# Reshaping a minibinder for a nucleotidyltransferase substrate binding protein

The target, a nucleotidyltransferase substrate binding protein from Pseudomonadota: MSELIISHLKKAILTLEEALNASLKKPEDKLYRDATIQRFEYTYELSCKMLRRYLSHFSDSPENIKVMTFPELIRAAWKQKLLKSSWNIWYSFRDARNKSNHAYEENLAKQVYVKIPKFLEEASYLYDQMEKKLQ

The starting binder, 83 residues long: SREREIRRLTARLLRLLRELRRAHRRGDERRQRRLVAAARRVVARLQRVSGVSATERGFDDAAAFMLHQARAGFEFIGIDPDQ

A model of the two together, with the target as the first chain:
Amino acid sequence: MSELIISHLKKAILTLEEALNASLKKPEDKLYRDATIQRFEYTYELSCKMLRRYLSHFSDSPENIKVMTFPELIRAAWKQKLLKSSWNIWYSFRDARNKSNHAYEENLAKQVYVKIPKFLEEASYLYDQMEKKLQ
Amino acid sequence: SREREIRRLTARLLRLLRELRRAHRRGDERRQRRLVAAARRVVARLQRVSGVSATERGFDDAAAFMLHQARAGFEFIGIDPDQ
């Protein structure tokens, strides 16, 4: 009998929050901002991975979950009331994740960075909803 | 200076960790192994130059911040950060 463990996502969310708080105290320090953006990348990717594992864990048809595209995945999460706001806000996080590949450009780094506070709220809610069900 | 060396190592470590995650996504195991080895060498150098132990907490110090970043990056891809 397999057990789903999502505690790595909690740790990633907590460390992203700590990094963001430290970066905000040093707003001119681009190394702190870049590191915070990288933690956002990790946490976003881990959020999507854990969500897919969560849905598969409770599904009668895990193979269907395995092949879901991102739109299908996040919409399924919304229908199960796992999302705090709406499914389309997660599209903005995917856009930010894609832009982070070019965060060496100042304007793109700023566009990604400003999304991180809201991402923390939404990812924390997602984690909490999944954790409640897994307990 | 010591501070300049710490920031240089920090910048290098950030680049290595980003590349490591890319190699992991692509399934490029050989490149992943090389990047892990490189990142571990930079971590070791950063610890020696900064005097920050692997167990210290504190995000006001750039070296402590980056050492936490490296640990998270290794754990994300399933690699023991203490190896």
């Amino acid at each position: 009998m397999s057990e789903l463990i999502i505690s790595h996502l909690k740790k990633a969310i907590l460390t992203l929050e700590e990094a963001l708080n430290a970066s905000l105290k040093k707003p001119e320090d681009k190394l702190y901002r870049d590191a915070t953006i990288q933690r956002f990348e990790y946490t976003y990717e881990l959020s999507c991975k854990m969500l897919r594992r969560y849905l598969s864990h409770f599904s009668d048809s895990p193979e269907n979950i395995k092949v879901m595209t991102f739109p299908e995945l996040i919409r399924a999460a919304w229908k199960q009331k796992l999302l705090k706001s709406s499914w389309n806000i997660w599209y903005s996080f995917r856009d930010a994740r894609n832009k982070s590949n070019h965060a060496y450009e100042e304007n793109l780094a700023k566009q990604v960075y400003v999304k991180i506070p809201k991402f923390l709220e939404e990812a924390s809610y997602l984690y909490d909803q999944m954790e409640k069900k897994l307990q | 200076s010591r501070e300049r060396e710490i920031r240089r190592l920090t910048a290098r470590l950030l680049r290595l960790l980003r590349e490591l995650r890319r190699a992991h996504r692509r399934g490029d195991e050989r490149r992943q192994r090389r990047l892990v080895a490189a990142a571990r060498r930079v971590v070791a150098r950063l610890q020696r130059v900064s005097g920050v132990s692997a167990t210290e907490r504190g995000f006001d110090d750039a070296a402590a911040f980056m050492l936490h970043q490296a640990r998270a990056g290794f754990e994300f891809i399933g690699i023991d950060p203490d190896q």

The site is mostly helical. Target A19, A22, L31, Y32, A35 and Y42 offer surfaces to pack against, Q38 and R39 offer hydrogen bonds, and D29, E41 and E45 carry negative charge. The binder meets them with helix 1, helix 3 and the loop leading into helix 3.

All structures and changes in binding here come from computation, with nothing measured at the bench. Each variant is built on the reference, the best design so far, and compared with it.

## The edges of the site

H68N alters a helix 3 histidine of the binder that only grazes target R39. The variant is predicted to bind as well as the reference. N68 gains a backbone hydrogen bond to R39 while binder F65 loses one, possibly an even trade. H68 stays.

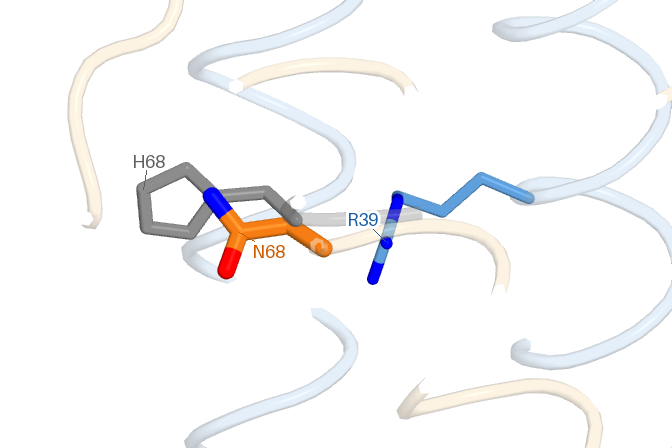
H68N beside target R39, with the old side chain in gray, the new one in orange and target residues in blue. Only one of the repeated predictions is pictured each time, with dashes for its possible hydrogen bonds; some don't hold up in repeat predictions, and the text doesn't count them.

D60F replaces a binder loop residue that makes backbone hydrogen bonds to target K26 and Y32. The result is a looser binder in the model. F60 finds no lasting contact, and binder Q69 loses its bond to the backbone of target A35. Aspartate may support a loop shape that phenylalanine does not, and it is retained.

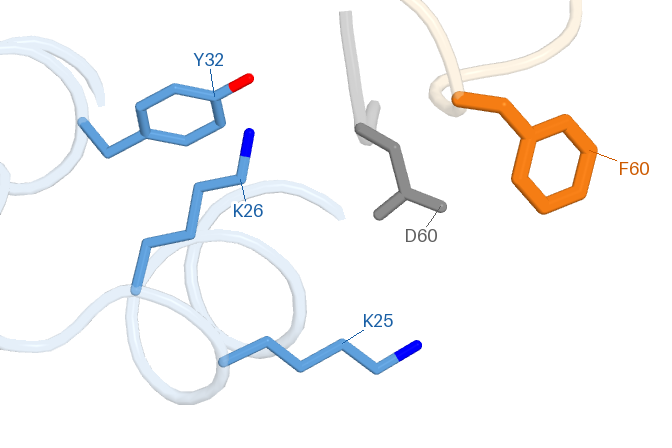
D60F with target K25, K26 and Y32.

R22Q changes a position in binder helix 1 with no stable target contact. I'd call it neutral for predicted binding. Glutamine is equally unengaged, and although binder F76 stops packing on target E45, that seems to cost little. R22 stays.

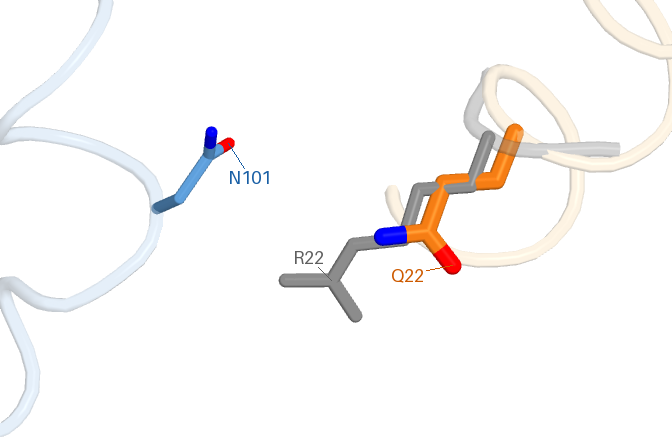
R22Q near target N101.

## The central face around target A35 and R39

L14F+F65Y+F76Y changes three of the binder's packing residues. L14 rests on target A35 and bonds to Q38, F65 covers A19, Y32 and A35, and F76 lies against Y42, E45 and L46. This variant is a worse predicted binder and is set aside. F14 keeps the leucine's contacts, but Y65 leaves A35 and Y76 shifts toward target K11, A12 and T15. Binder A62 and Q69 also lose hydrogen bonds, so the larger side chains may together unseat helix 3.

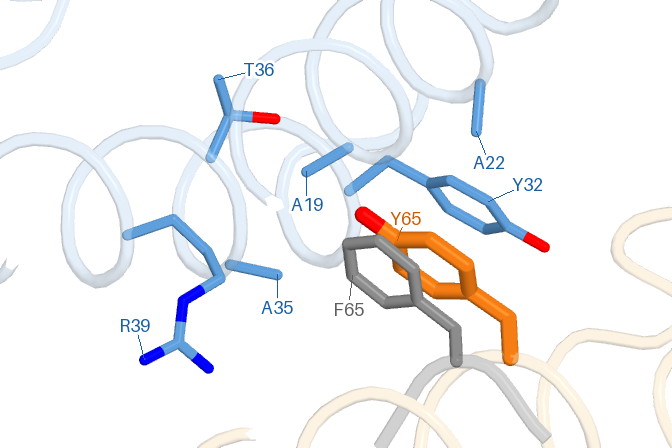
F65Y with target A19, A22, Y32, A35, T36 and R39.

In R25E+Q69L, binder R25 starts in a salt bridge with target E45, close to R97, while Q69 packs on and hydrogen-bonds to A35 and R39. The pair is predicted to bind far more loosely and is dropped. The model cannot place the binder reliably, leaving no contacts to read. Putting an acid near E45 and removing the polar group at 69 are both plausible causes.

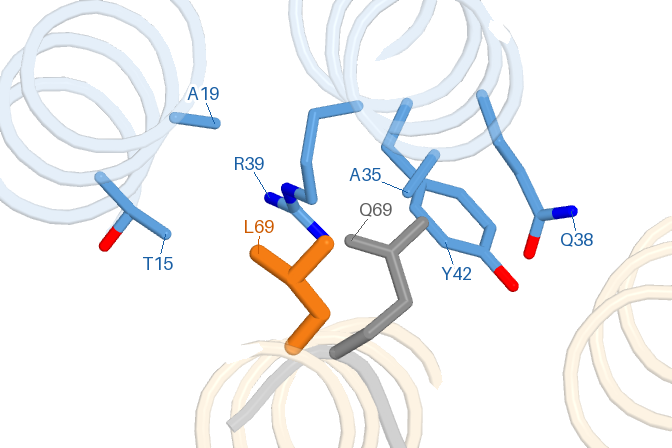
Q69L with target T15, A19, A35, Q38, R39 and Y42.

A11L+H68N+Q69N alters that same glutamine, along with binder A11 and H68, which brush target L31 and R39 respectively. I'd call it a winner for predicted binding, and it becomes the reference. N68 bonds to R39 through both backbone and side chain, N69 bonds to Q38, and L11 still only brushes L31. Binder F65 gains target A22, though R25 loses its salt bridge. The two short amides may suit this polar patch, but H68N alone was neutral, so the gain appears to need at least one of the other substitutions.

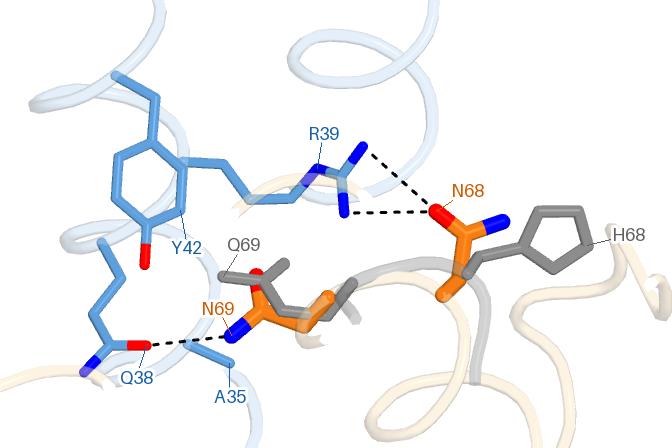
Q69N and H68N with target A35, Q38, R39 and Y42.

## The scaffold and its anchors

E29R+I79V changes binder residues in helix 2 and the terminal loop, neither in regular contact with the target. The variant is a better binder in the model, and both substitutions carry forward. Neither new residue engages the target. Binder R22 gains a hydrogen bond to the backbone of target N101, but the contacts do not explain how these substitutions help.

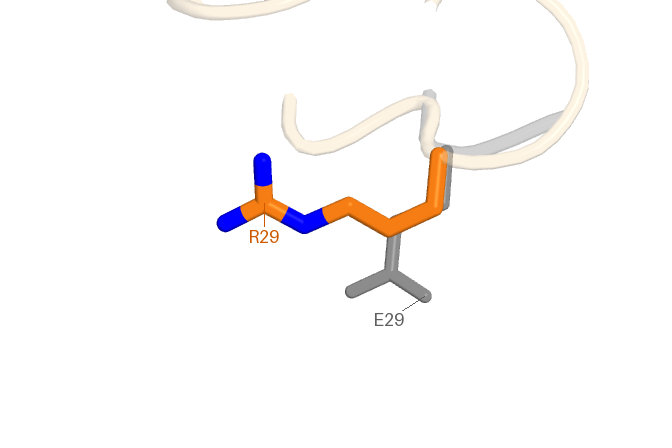
E29R, with no target residue close enough to be drawn.

In R25T+F65S+N69D, binder R25 now just reaches target N101, F65 covers A19, A22, Y32 and A35, and N69 packs on A35 and bonds to Q38 and R39. Predicted binding is far looser, with no dependable pose, and the reference stands. Serine is too small and polar to fill in for the phenyl ring, a likely cause, although the other substitutions may contribute.

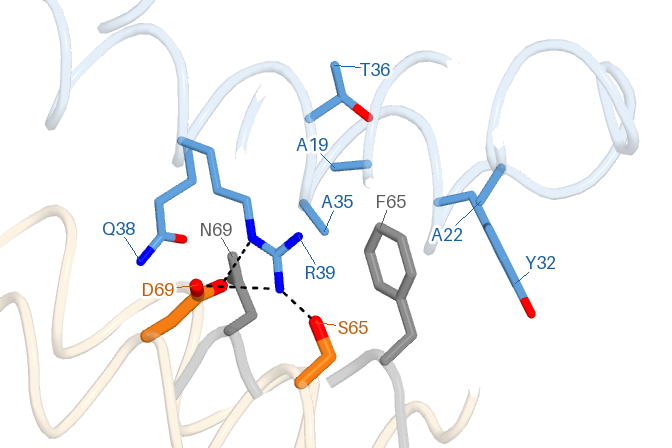
F65S and N69D with target A19, A22, Y32, A35, T36, Q38 and R39.

## Helix 1 beside target D29 and L31

R7K+T10L changes two binder residues that pack on target L31, with R7 also forming a salt bridge to D29. I'd call the pair neutral for predicted binding, and neither is kept. K7 loses the arginine's contacts, while L10 stays on L31. Either that salt bridge matters little or something offsets it, perhaps the leucine or the backbone bond that binder F59 gains to target Y32.

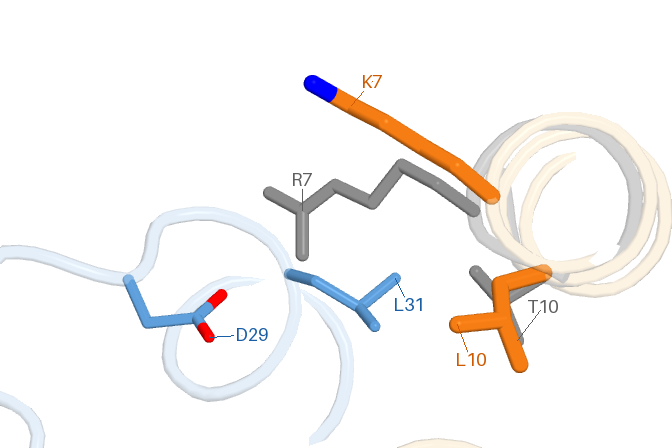
T10L and R7K with target D29 and L31.

T10R changes only the binder threonine that rests on target L31. This variant is predicted to be a better binder and becomes the reference. R10 keeps that packing and adds a salt bridge to D29, while binder L11 settles onto L31. Arginine probably fits because its long stem can lie on the leucine while its charged tip reaches the aspartate.

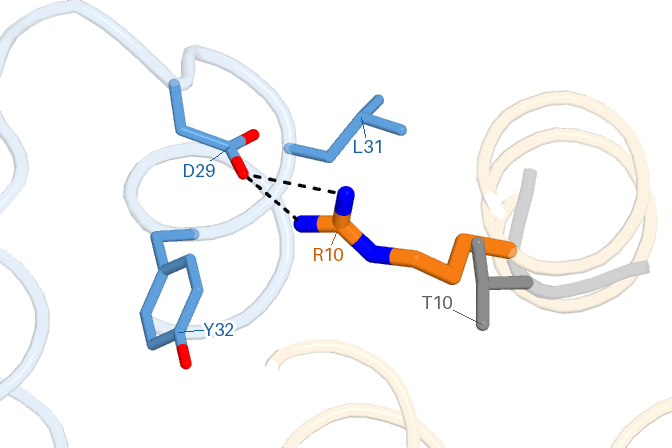
T10R with target D29, L31 and Y32.

## Where helices 1 and 3 share the site

R10L+F65Y+N68L replaces that arginine, the binder phenylalanine over target A19, A22, Y32 and A35, and the asparagine bonded to R39. The resulting design binds far more loosely in the model and is discarded. L10 keeps L31 but loses D29, and L68 retains only the backbone bond to R39. Y65 gains hydrogen bonds to Y32 and T36 but leaves A22. Those new bonds apparently cannot make up for the lost contacts.

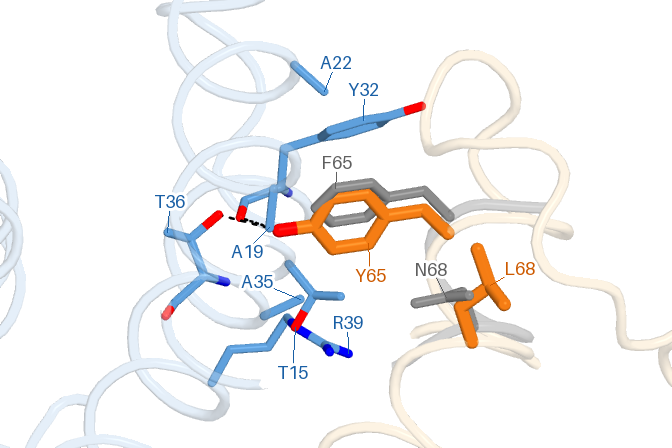
F65Y and N68L with target T15, A19, A22, Y32, A35, T36 and R39.

A62Q+N69Q+A72V enlarges three residues of binder helix 3. A62 packs on and bonds to target Y32, N69 contacts A35 and Q38, and A72 touches Y42. I'd call this neutral for predicted binding, so the reference stays. V72 spreads onto T15 and R39, and Q69 bonds to A35 and R39. However, Q62 scarcely meets the target and binder L11 and L14 lose packing, so gains and losses may cancel.

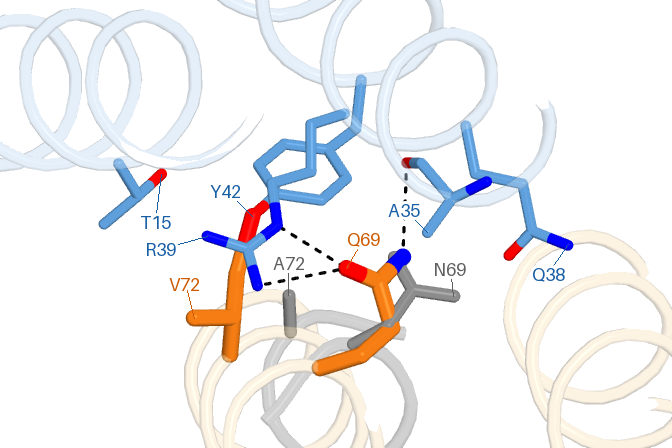
N69Q and A72V with target T15, A35, Q38, R39 and Y42.

In R10V+L14A+N69E, binder R10 starts on target D29 and L31, L14 packs on D34, A35 and Q38, and N69 bonds to Q38. This is a far worse predicted binder and is not kept. V10 holds only L31, and A14 gives up the leucine's packing. E69 does form a salt bridge with R39, but that probably cannot repay so much lost contact along helix 1.

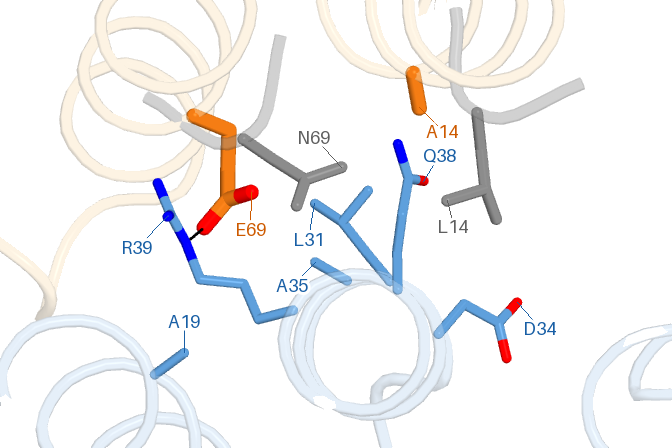
N69E and L14A with target A19, L31, D34, A35, Q38 and R39.

R10Q+N68Q puts glutamine at the binder positions that engage target D29 and R39. The model makes it a looser binder, and the reference holds. Q10 packs on L31 without a salt bridge, and Q68 keeps only the backbone bond to R39. Charge at 10, side-chain length at 68, or both may matter.

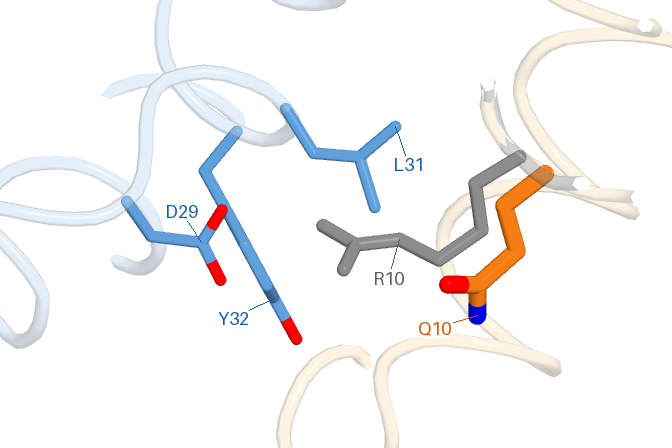
R10Q with target D29, L31 and Y32.

## Around target Y32 and Y42

A62R replaces the binder alanine that packs on target Y32 and makes a backbone bond to it. I'd call it neutral for predicted binding, and A62 stays. R62 keeps the packing and forms salt bridges with target E28 and D29, but loses the backbone bond and approaches positively charged K26. These effects may balance, and exposed salt bridges often add little.

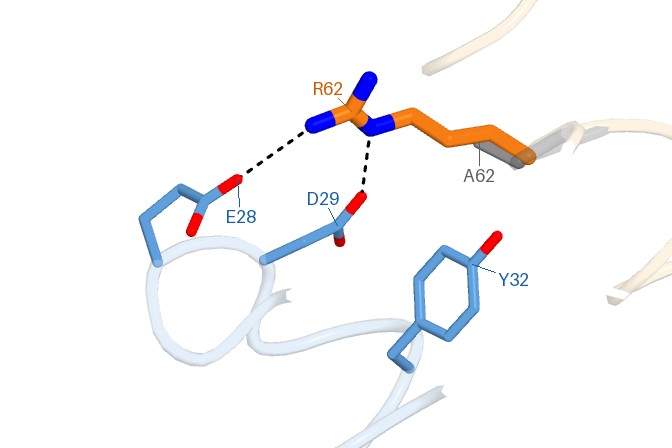
A62R with target E28, D29 and Y32.

In R21I+F65M, binder R21 packs on target E41 and Y42 and forms salt bridges with E41 and E45, close to R97, while F65 covers its usual patch. The variant is predicted to bind as well as the reference and is not adopted. I21 keeps only Y42, and M65 holds A19, Y32 and A35. Methionine seems an adequate hydrophobic stand-in, and relief from repulsion by R97 may offset the lost salt bridges.

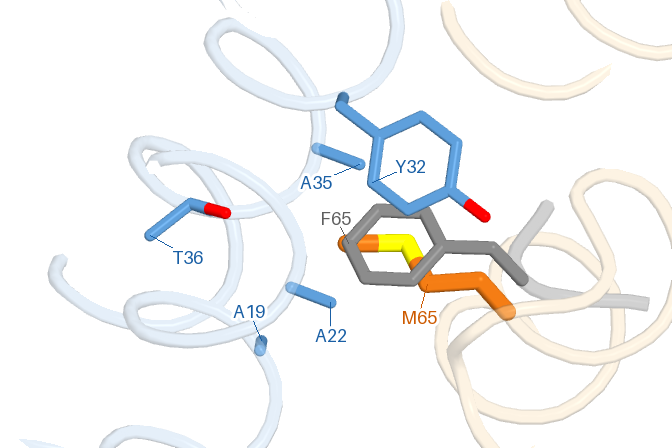
F65M with target A19, A22, Y32, A35 and T36.

## The interface as a whole

The best design carries T10R+A11L+E29R+H68N+Q69N+I79V and is predicted to bind far better than the starting design, with a confidently modelled interface.

Its sequence: SREREIRRLRLRLLRLLRELRRAHRRGDRRRQRRLVAAARRVVARLQRVSGVSATERGFDDAAAFMLNNARAGFEFIGVDPDQ

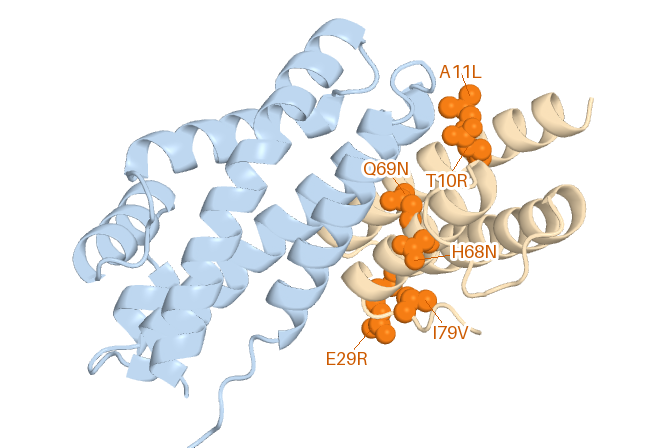
The final complex, with the target in pale blue, the binder in pale orange and side chains that differ from the start as orange spheres.

The predictions favor a hydrophobic center, with binder L14 on target D34, A35 and Q38, and phenylalanine or possibly methionine at 65 over A19, Y32 and A35. Binder A72 and F76 extend this packing to target Y42. Around it, they favor arginine at binder position 10 for target D29 and L31, asparagine at 68 for R39, a neutral amide at 69 beside A35 and Q38, and aspartate over phenylalanine at 60. Of the retained substitutions, only T10R shows a predicted gain on its own.

They disfavor variants with serine or tyrosine at binder position 65, alanine at 14, or leucine or an acid at 69, although each was tested alongside other substitutions. Binder positions 21, 22 and 62 look more tolerant, and adding a salt bridge does not by itself ensure tighter predicted binding.